# Mutating an antibody Fv against a DUF1871 family protein

The site studied here, on a DUF1871 family protein from Planococcaceae, mixes acidic side chains with sulfur-containing and aromatic ones across loops and helices. A binder must cover the nonpolar surfaces without leaving neighboring carboxylates and backbone groups stripped of water and short of partners. All structures and binding effects described here are computed, not measured.

Target sequence: MKKVVDKWDPIDLLAMDCPPDEYDPEIRDIVKLLDRTTSADELAAGIRNVFIEWFGEDLTLEKCQLPAIEIWSKTK

Starting Fv: VH: QVQLQQSGAEVKKPGESLKISCKGSGYTFTYYFIGWVRQMPGKGLEWMGIINLNSGATRYSPSFQGQVTISADKSISTAYMQWSSLKASDTAMYYCARTDPYYMFRLRPKDDGEGPIWGQGTMVTVSS VL: DIQMTQSPSTLSASVGDRVTITCRASQSIYKNLAWYQQKPGKAPKLLIYQASSLESGVPSRFSGSESGTEFTLTISSLQPDDFATYYCQQNSKWTRTFGQGTKLEIK

Backbone model:
């Protein structure tokens, strides 16, 4: 999961050389979602909400779909 | 405690070069950003750019891209702003400010809750 | 580029008055707005972050609010120490921008 979110870097935090654990708070919240998530589409909506909550940034469902599909395929 | 010390006031002529400094103390230097703000006499605040002190990664305001160079020397906890050829219009107060990467965009508090730390400013006067 | 339109440019008020200063963002910035106070010859001081959160050590007479792209700084009962220039700053993008400033004159 961490590798997927870090590569995605939707806020450009890692592109500006922030610490390598910079997205760990959001990753922790996404991990909590997985227990209650039944599809990749549901995970994408959950990821979108995590980033709204932490950053006030609505990444849209479309932008969250690819990272969600990759995370889902690796956990199923 | 946590402080940013800026270099002293400068009086220069047009065409001269200049490098001013912003030195941090009282904290670990490695992951903070230093932003630079200009204030021309009697005018408002203008955001100029930002640097990651550890890596040297930078972002400039479009208005200042190519006009100044922002750099850092992490071995002495110092950020710099440099002009190769000063103009009279560069006459201004220049502030540096430190920002924790966590607080650059996040809406939720970190345990220490520390806001931005500002230097005292460096007055640069460019006149014939 | 996100433009911040601040008003009024100058505001005159008496000690004890309730005053408001407004900034409007050219696009949605959610809650990514700060308010700064600056006194002559001094660095800016953060008052409000995240549109409405009060910085530590700032008096409770200062408050911030937002509605859409409009942001308001309110001083509920103006004190002599509140003579200063006030700036909003958006921090939604890496490239920050300030409003033009509001000079608050106490009479």
């Amino acid at each position: 999961m961490k590798k997927v979110v870090d590569k995605w870097d939707p806020i450009d935090l890692l592109a500006m050389d922030c610490p390598p654990d910079e997205y760990d708070p959001e990753i922790r919240d996404i991990v909590k979602l997985l227990d209650r998530t039944t599809s990749a589409d549901e995970l994408a909506a959950g990821i979108r909400n995590v980033f709204i909550e932490w950053f006030g940034e609505d990444l849209t469902l479309e932008k969250c779909q690819l990272p969600a599909i990759e995370i889902w395929s690796k956990t199923k | 405690q946590v402080q940013l010390q800026q270099s002293g006031a400068e009086v220069k002529k047009p065409g001269e070069s200049l490098k001013i400094s912003c030195k941090g103390s009282g904290y670990t230097f490695t992951y903070y950003f230093i932003g630079w703000v200009r204030q021309m006499p009697g005018k408002g605040l203008e955001w100029m750019g930002i640097i990651n002190l550890n890596s040297g990664a930078t972002r400039y305001s479009p208005s200042f891209q190519g006009q100044v160079t922002i750099s850092a020397d992490k071995s002495i906890s110092t950020a710099y702003m440099q002009w190769s050829s000063l103009k009279a219009s560069d006459t201004a107060m220049y502030y540096c400010a430190r920002t924790d990467p966590y607080y650059m965009f996040r809406l939720r508090p970190k345990d220490d809750g520390e806001g931005p730390i500002w230097g005292q400013g460096t007055m640069v006067t460019v006149s014939s | 580029d996100i433009q911040m339109t601040q008003s009024p440019s100058t505001l005159s008020a008496s000690v004890g008055d309730r005053v408001t200063i407004t900034c409007r963002a050219s696009q949605s910035i959610y809650k990514n707005l700060a308010w700064y106070q600056q006194k002559p010859g001094k660095a800016p001081k953060l008052l409000i972050y995240q549109a409405s959160s009060l910085e530590s050590g700032v008096p409770s007479r200062f408050s911030g609010s937002e509605s859409g792209t409009e942001f308001t700084l309110t001083i509920s009962s103006l004190q002599p120490d509140d003579f200063a220039t006030y700036y909003c700053q958006q921090n939604s993008k890496w490239t920050r921008t300030f409003g033009q400033g509001t000079k608050l004159e106490i009479k």

Binder residues carry the prefix H: (heavy chain) or L: (light chain), and target residues carry none. Numbering is sequential along each chain and follows no antibody scheme. Each mutant is made from, and compared with, the best design so far, called the reference.

At the start, heavy-chain CDR1 and CDR2 meet the target loop from D12 to P19, while CDR-H3 reaches across to E22, E26 and the stretch from E53 to F55. The light chain contributes L:Y30 at G56 and L:W94 along I11 to M16.

## H:M104G/H:G115K

This mutant is predicted to bind less tightly than the reference and is set aside. Neither CDR-H3 position contacts the target steadily, before or after. Nearby, H:Y102 gains a hydrogen bond to E22 and H:L107 reaches G56, but H:P101 leaves P19, H:F105 leaves F55, and H:R106 no longer lies against E22. Moving a flexible glycine within the loop plausibly changes its shape.

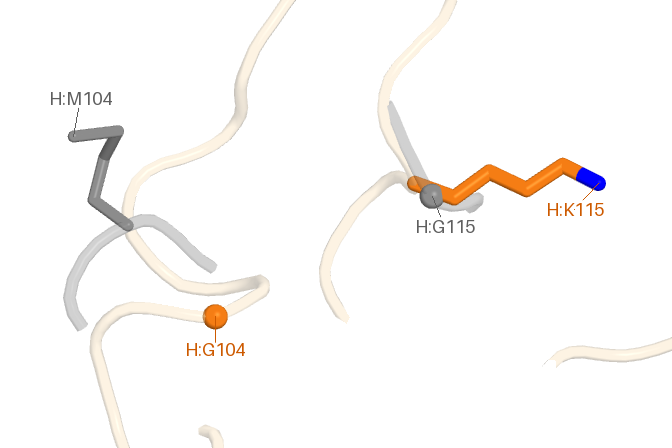
H:M104G/H:G115K, with the old binder laid onto the new pose, old side chains gray and new ones orange; target residues, blue in these close-ups, are too distant to appear. Throughout, dashed lines are the polar contacts of just the one model drawn; a bond that most other predictions lack is treated as absent in the text.

## L:N32T/L:S92Q/L:K93R

With these mutations, the Fv is predicted to bind about as strongly, so the reference stays. L:Q92 adds a hydrogen bond to the G56 backbone, and L:R93 a salt bridge to E57. L:N32 grazes F55 and G56, and threonine only F55. The new bonds may merely repay the cost of displacing water.

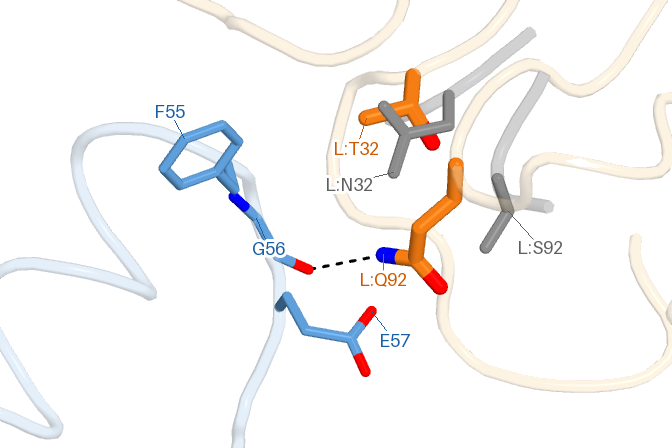
L:S92Q and L:N32T beside target F55, G56 and E57.

## H:N52D/L:Y30Q/L:W94L

Predicted binding is severely impaired, and the mutant is dropped. No reliable complex emerges, so only the old contacts offer clues. H:N52 hydrogen-bonds to the M16 and D17 backbone, and L:Y30 rests on G56. L:W94 bonds to the I11 backbone and covers D12, L13 and M16; leucine is smaller and has no side-chain donor.

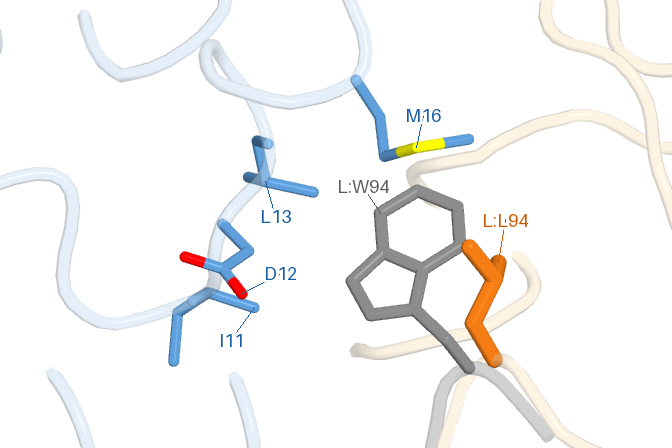
L:W94L laid onto the earlier pose, with target I11, D12, L13 and M16.

## H:S55N/H:P101S

Affinity is estimated to be far lower than the reference's, again without a dependable pose, and neither mutation is kept. H:S55 hydrogen-bonds to D17, where asparagine may be too long. H:P101 lies against C18 and P19, nonpolar partners that probably suit serine poorly.

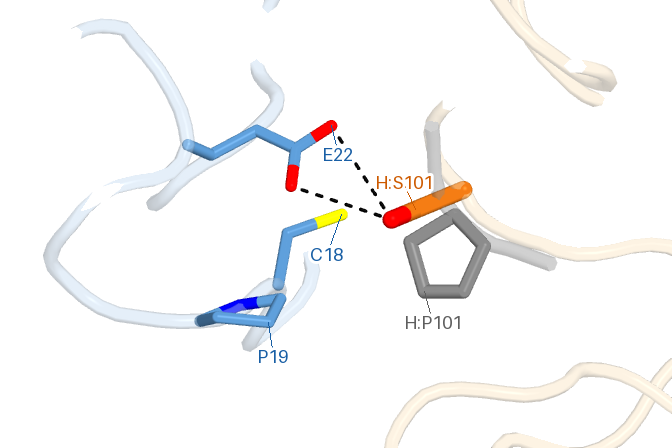
H:P101S with target C18, P19 and E22.

## H:Y31F/H:P101V/L:S92Q

This mutant is expected to bind more tightly, and it becomes the reference. H:V101 keeps nonpolar contact with C18, although it and H:F31 both lose steady contact with P19. L:Q92 again reaches the G56 backbone, which serine does not. That bond also appears in the earlier neutral mutant, so the contacts do not fully explain the gain.

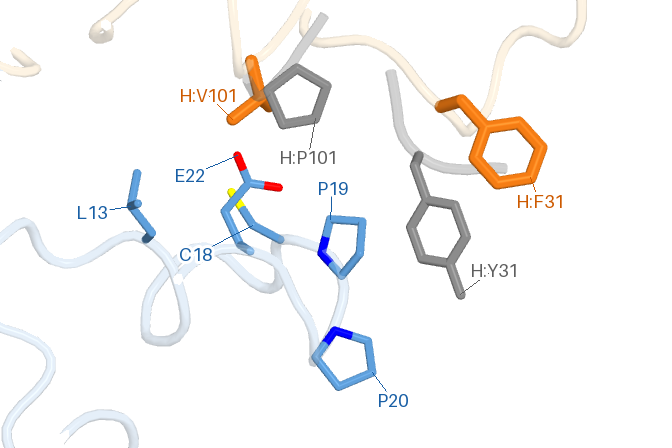
H:P101V and H:Y31F near target L13, C18, P19, P20 and E22.

## H:F33M/H:R106D

So mutated, the Fv is expected to bind much less strongly; it has no credible pose and is discarded. H:R106 forms salt bridges with E22 and E26, bonds to the E22 backbone and lies against W54 and F55. Aspartate would put negative charge near those glutamates, while methionine removes the flat H:F33 ring from M16 and C18.

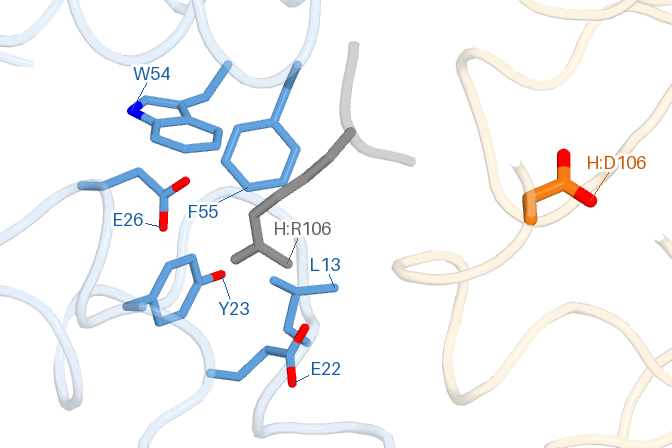
H:R106D laid onto the earlier pose, with target E22, E26, W54 and F55.

## H:F33R/H:Y102N/H:L107N

Modelled binding is greatly impaired, with no trustworthy complex, and the reference stands. Arginine brings charge to the nonpolar M16 and C18 patch. H:Y102 only brushes E22 and W54, whereas H:L107 touches W54 and F55 and shares a main-chain hydrogen bond with W54. The three effects cannot be separated.

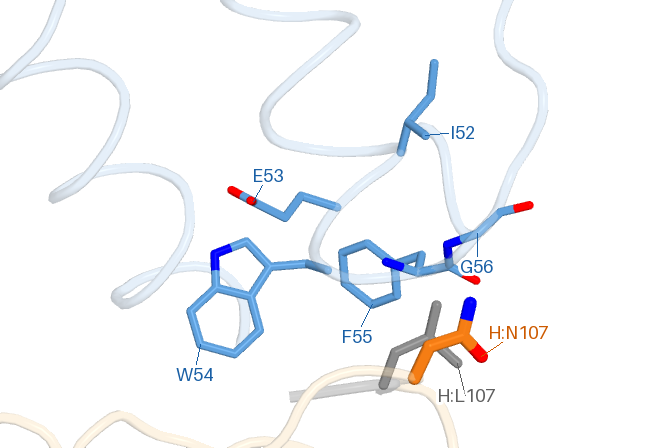
H:L107N beside target I52, E53, W54, F55 and G56.

## H:N52D/L:Y30D

The estimated affinity falls far below the reference's, and the mutant, whose pose is uncertain, is dropped. Aspartate cannot donate hydrogen bonds as the H:N52 amide can, and it would sit near acidic D17. The other new carboxylate replaces a ring that now touches I52 and G56.

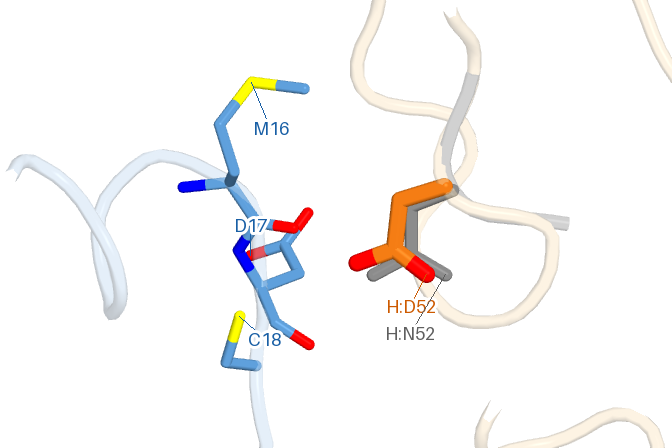
H:N52D laid onto the earlier pose, with target M16, D17 and C18.

## H:A57F/H:R59V/H:V101N

This mutant is predicted to bind far less tightly and is not retained. It cannot be placed reliably. Valine cannot make the H:R59 salt bridge to D12, phenylalanine may crowd M16 where H:A57 fits, and asparagine puts a polar group beside C18.

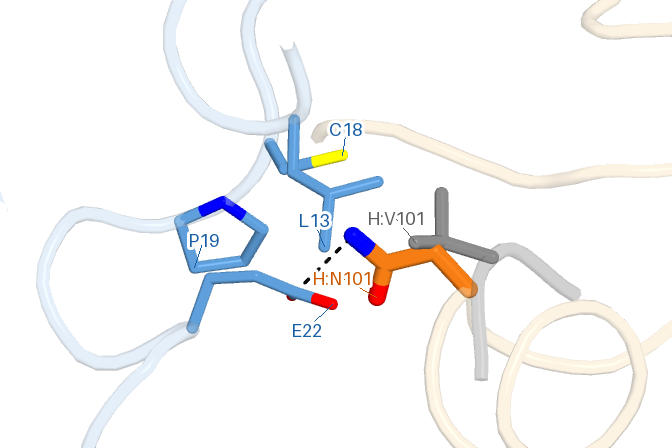
H:V101N with target L13, C18, P19 and E22.

## H:M104Y/H:L107Q/L:K93R

These mutations are predicted to make binding much stronger, and all three enter the reference. L:K93 by now pairs with E57. Arginine keeps that bridge, adds one to D12, bonds to the P10 backbone and lies against I11, as its broad guanidinium allows. H:Q107 gives up the leucine's W54 contacts and only skims F55, while position H:104 still has no steady partner.

Elsewhere, H:I50 gains M16, and H:F105 gains M16 and C18. H:A57 slips off M16, H:R106 stops lying against E22, and L:W94 loses its bond to I11. L:R93 is a plausible contributor, but its earlier neutral showing suggests that it depends on its surroundings.

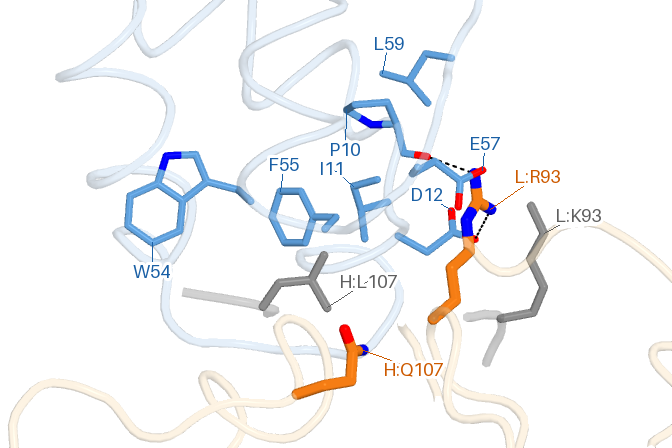
L:K93R and H:L107Q with target P10, I11, D12, W54, F55 and E57.

## H:Y102R/H:R108M/L:Y30A

Computed binding is heavily impaired, so the reference is unchanged. H:Y102 now rests on W54, but arginine only grazes E22. H:M108 still touches W54 yet cannot make the arginine's hydrogen bonds to the E53 and W54 backbone. L:A30 keeps G56 and loses I52. H:F105 also leaves F55 and H:R106 leaves W54, suggesting a general loosening around these aromatics.

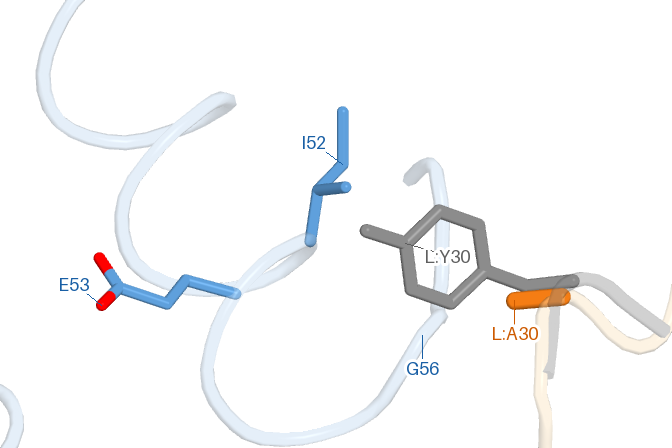
L:Y30A near target I52, E53 and G56.

## H:F33L/H:V101N

Affinity is estimated to be much lower, and the pair is discarded. H:L33 loses C18 and scarcely reaches M16. H:N101 still touches C18, though with a polar side chain. H:F105 loses I11 and F55, so weaker nonpolar packing may unsettle the neighboring contacts too.

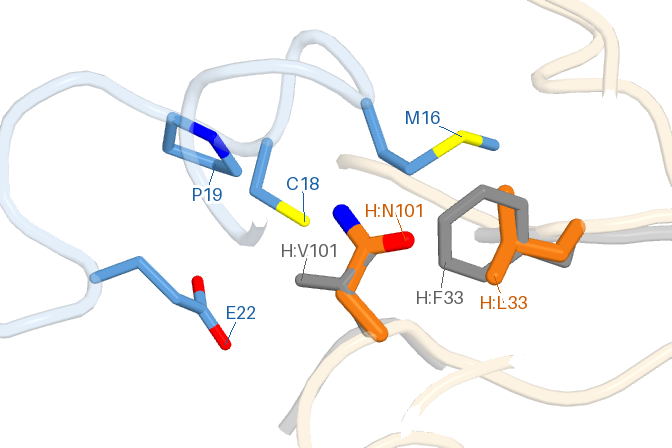
H:V101N and H:F33L with target M16, C18, P19 and E22.

## H:A57L/L:Y30V

This mutant is predicted to bind more tightly and becomes the reference. H:A57 by now only brushes D17, whereas leucine lies against both M16 and D17, and L:W94 gains contact with M16. L:V30 keeps G56 but loses I52. Better enclosure of the methionine is a likely explanation, though neither mutation is tested alone.

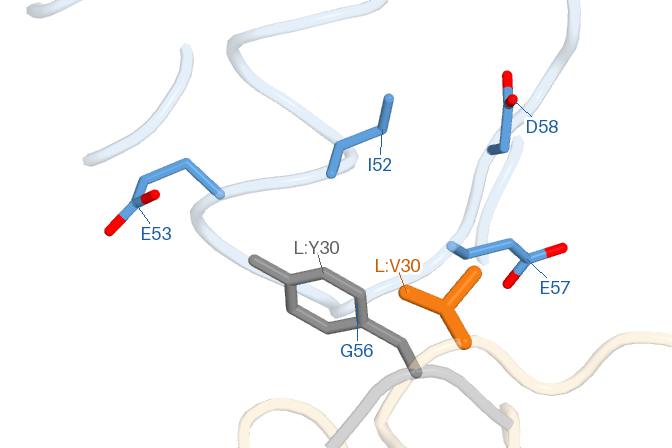
L:Y30V near target I52, E53, G56, E57 and D58.

## H:I50L/H:L57F/H:R108Y

With these changes, the Fv is expected to bind far less strongly, and the reference stays. H:L50 loses the isoleucine's contact with M16, and H:F57 keeps M16 but loses D17, suggesting that shape matters alongside hydrophobicity. H:Y108 touches W54 without the arginine's backbone hydrogen bonds, and H:F105 leaves I11.

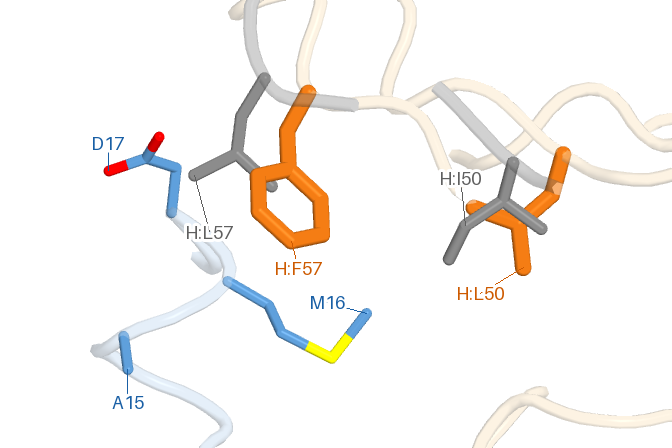
H:L57F and H:I50L beside target A15, M16 and D17.

## H:R108W/L:W94V

Predicted binding is badly impaired, no convincing pose is found, and the mutant is dropped. Tryptophan probably cannot reproduce the bonds from H:R108 to the E53 and W54 backbone, and valine offers M16 much less surface than L:W94.

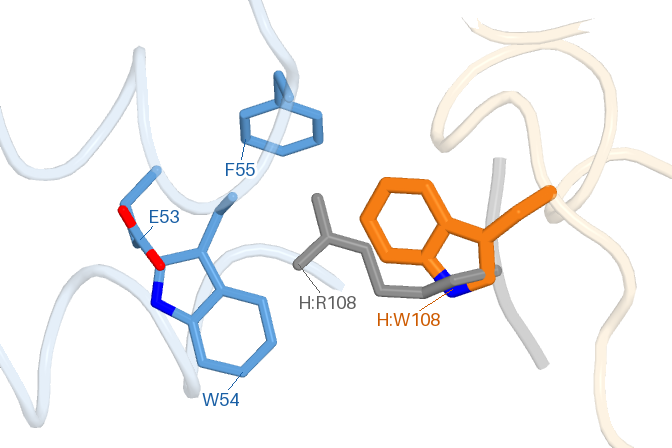
H:R108W with target E53, W54 and F55.

## The resulting design

The best design carries H:Y31F/H:A57L/H:P101V/H:M104Y/H:L107Q and L:Y30V/L:S92Q/L:K93R. It is predicted to bind far better than the start, through a confidently modelled interface. Here H:F31 touches P19, L:Q92 lies against E57, and L:N32 bonds to the F55 and G56 backbone.

Final Fv: VH: QVQLQQSGAEVKKPGESLKISCKGSGYTFTFYFIGWVRQMPGKGLEWMGIINLNSGLTRYSPSFQGQVTISADKSISTAYMQWSSLKASDTAMYYCARTDVYYYFRQRPKDDGEGPIWGQGTMVTVSS VL: DIQMTQSPSTLSASVGDRVTITCRASQSIVKNLAWYQQKPGKAPKLLIYQASSLESGVPSRFSGSESGTEFTLTISSLQPDDFATYYCQQNQRWTRTFGQGTKLEIK

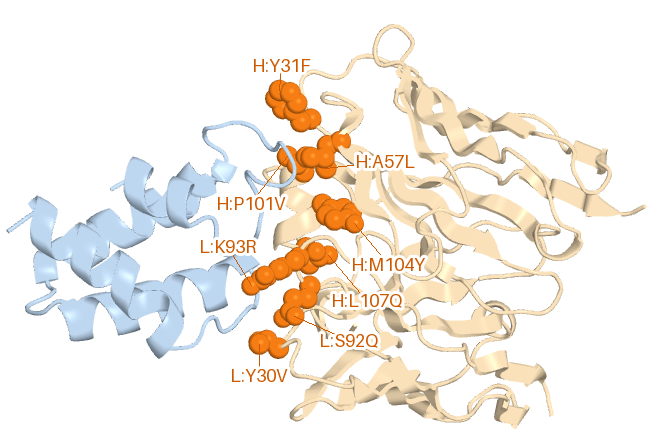
The final complex, with the target pale blue, the binder pale orange and side chains that differ from the start as orange spheres.

## What the target asks of a binder

The predictions favor a close-fitting nonpolar enclosure for M16 and C18: aromatics at H:33, H:105 and L:94, with isoleucine at H:50, leucine at H:57 and valine at H:101. H:F105 also spans I11, L13 and F55, and valine suffices at L:30 beside G56.

Around this core, they favor arginine at H:106 for E22 and E26, at L:93 for D12 and E57, and at H:108 for the E53 and W54 backbone. Small, neutral hydrogen-bonding side chains, H:N52 and H:S55, suit the D17 region.

Because every mutant combines mutations, the cautions are inferences. The predictions argue against aspartate near this acidic surface, polar residues at H:101, phenylalanine at H:57, and replacing H:F33, H:R108 or L:W94. Even CDR-H3 positions without steady target contact deserve care, since changing them can shift the residues that carry the interface.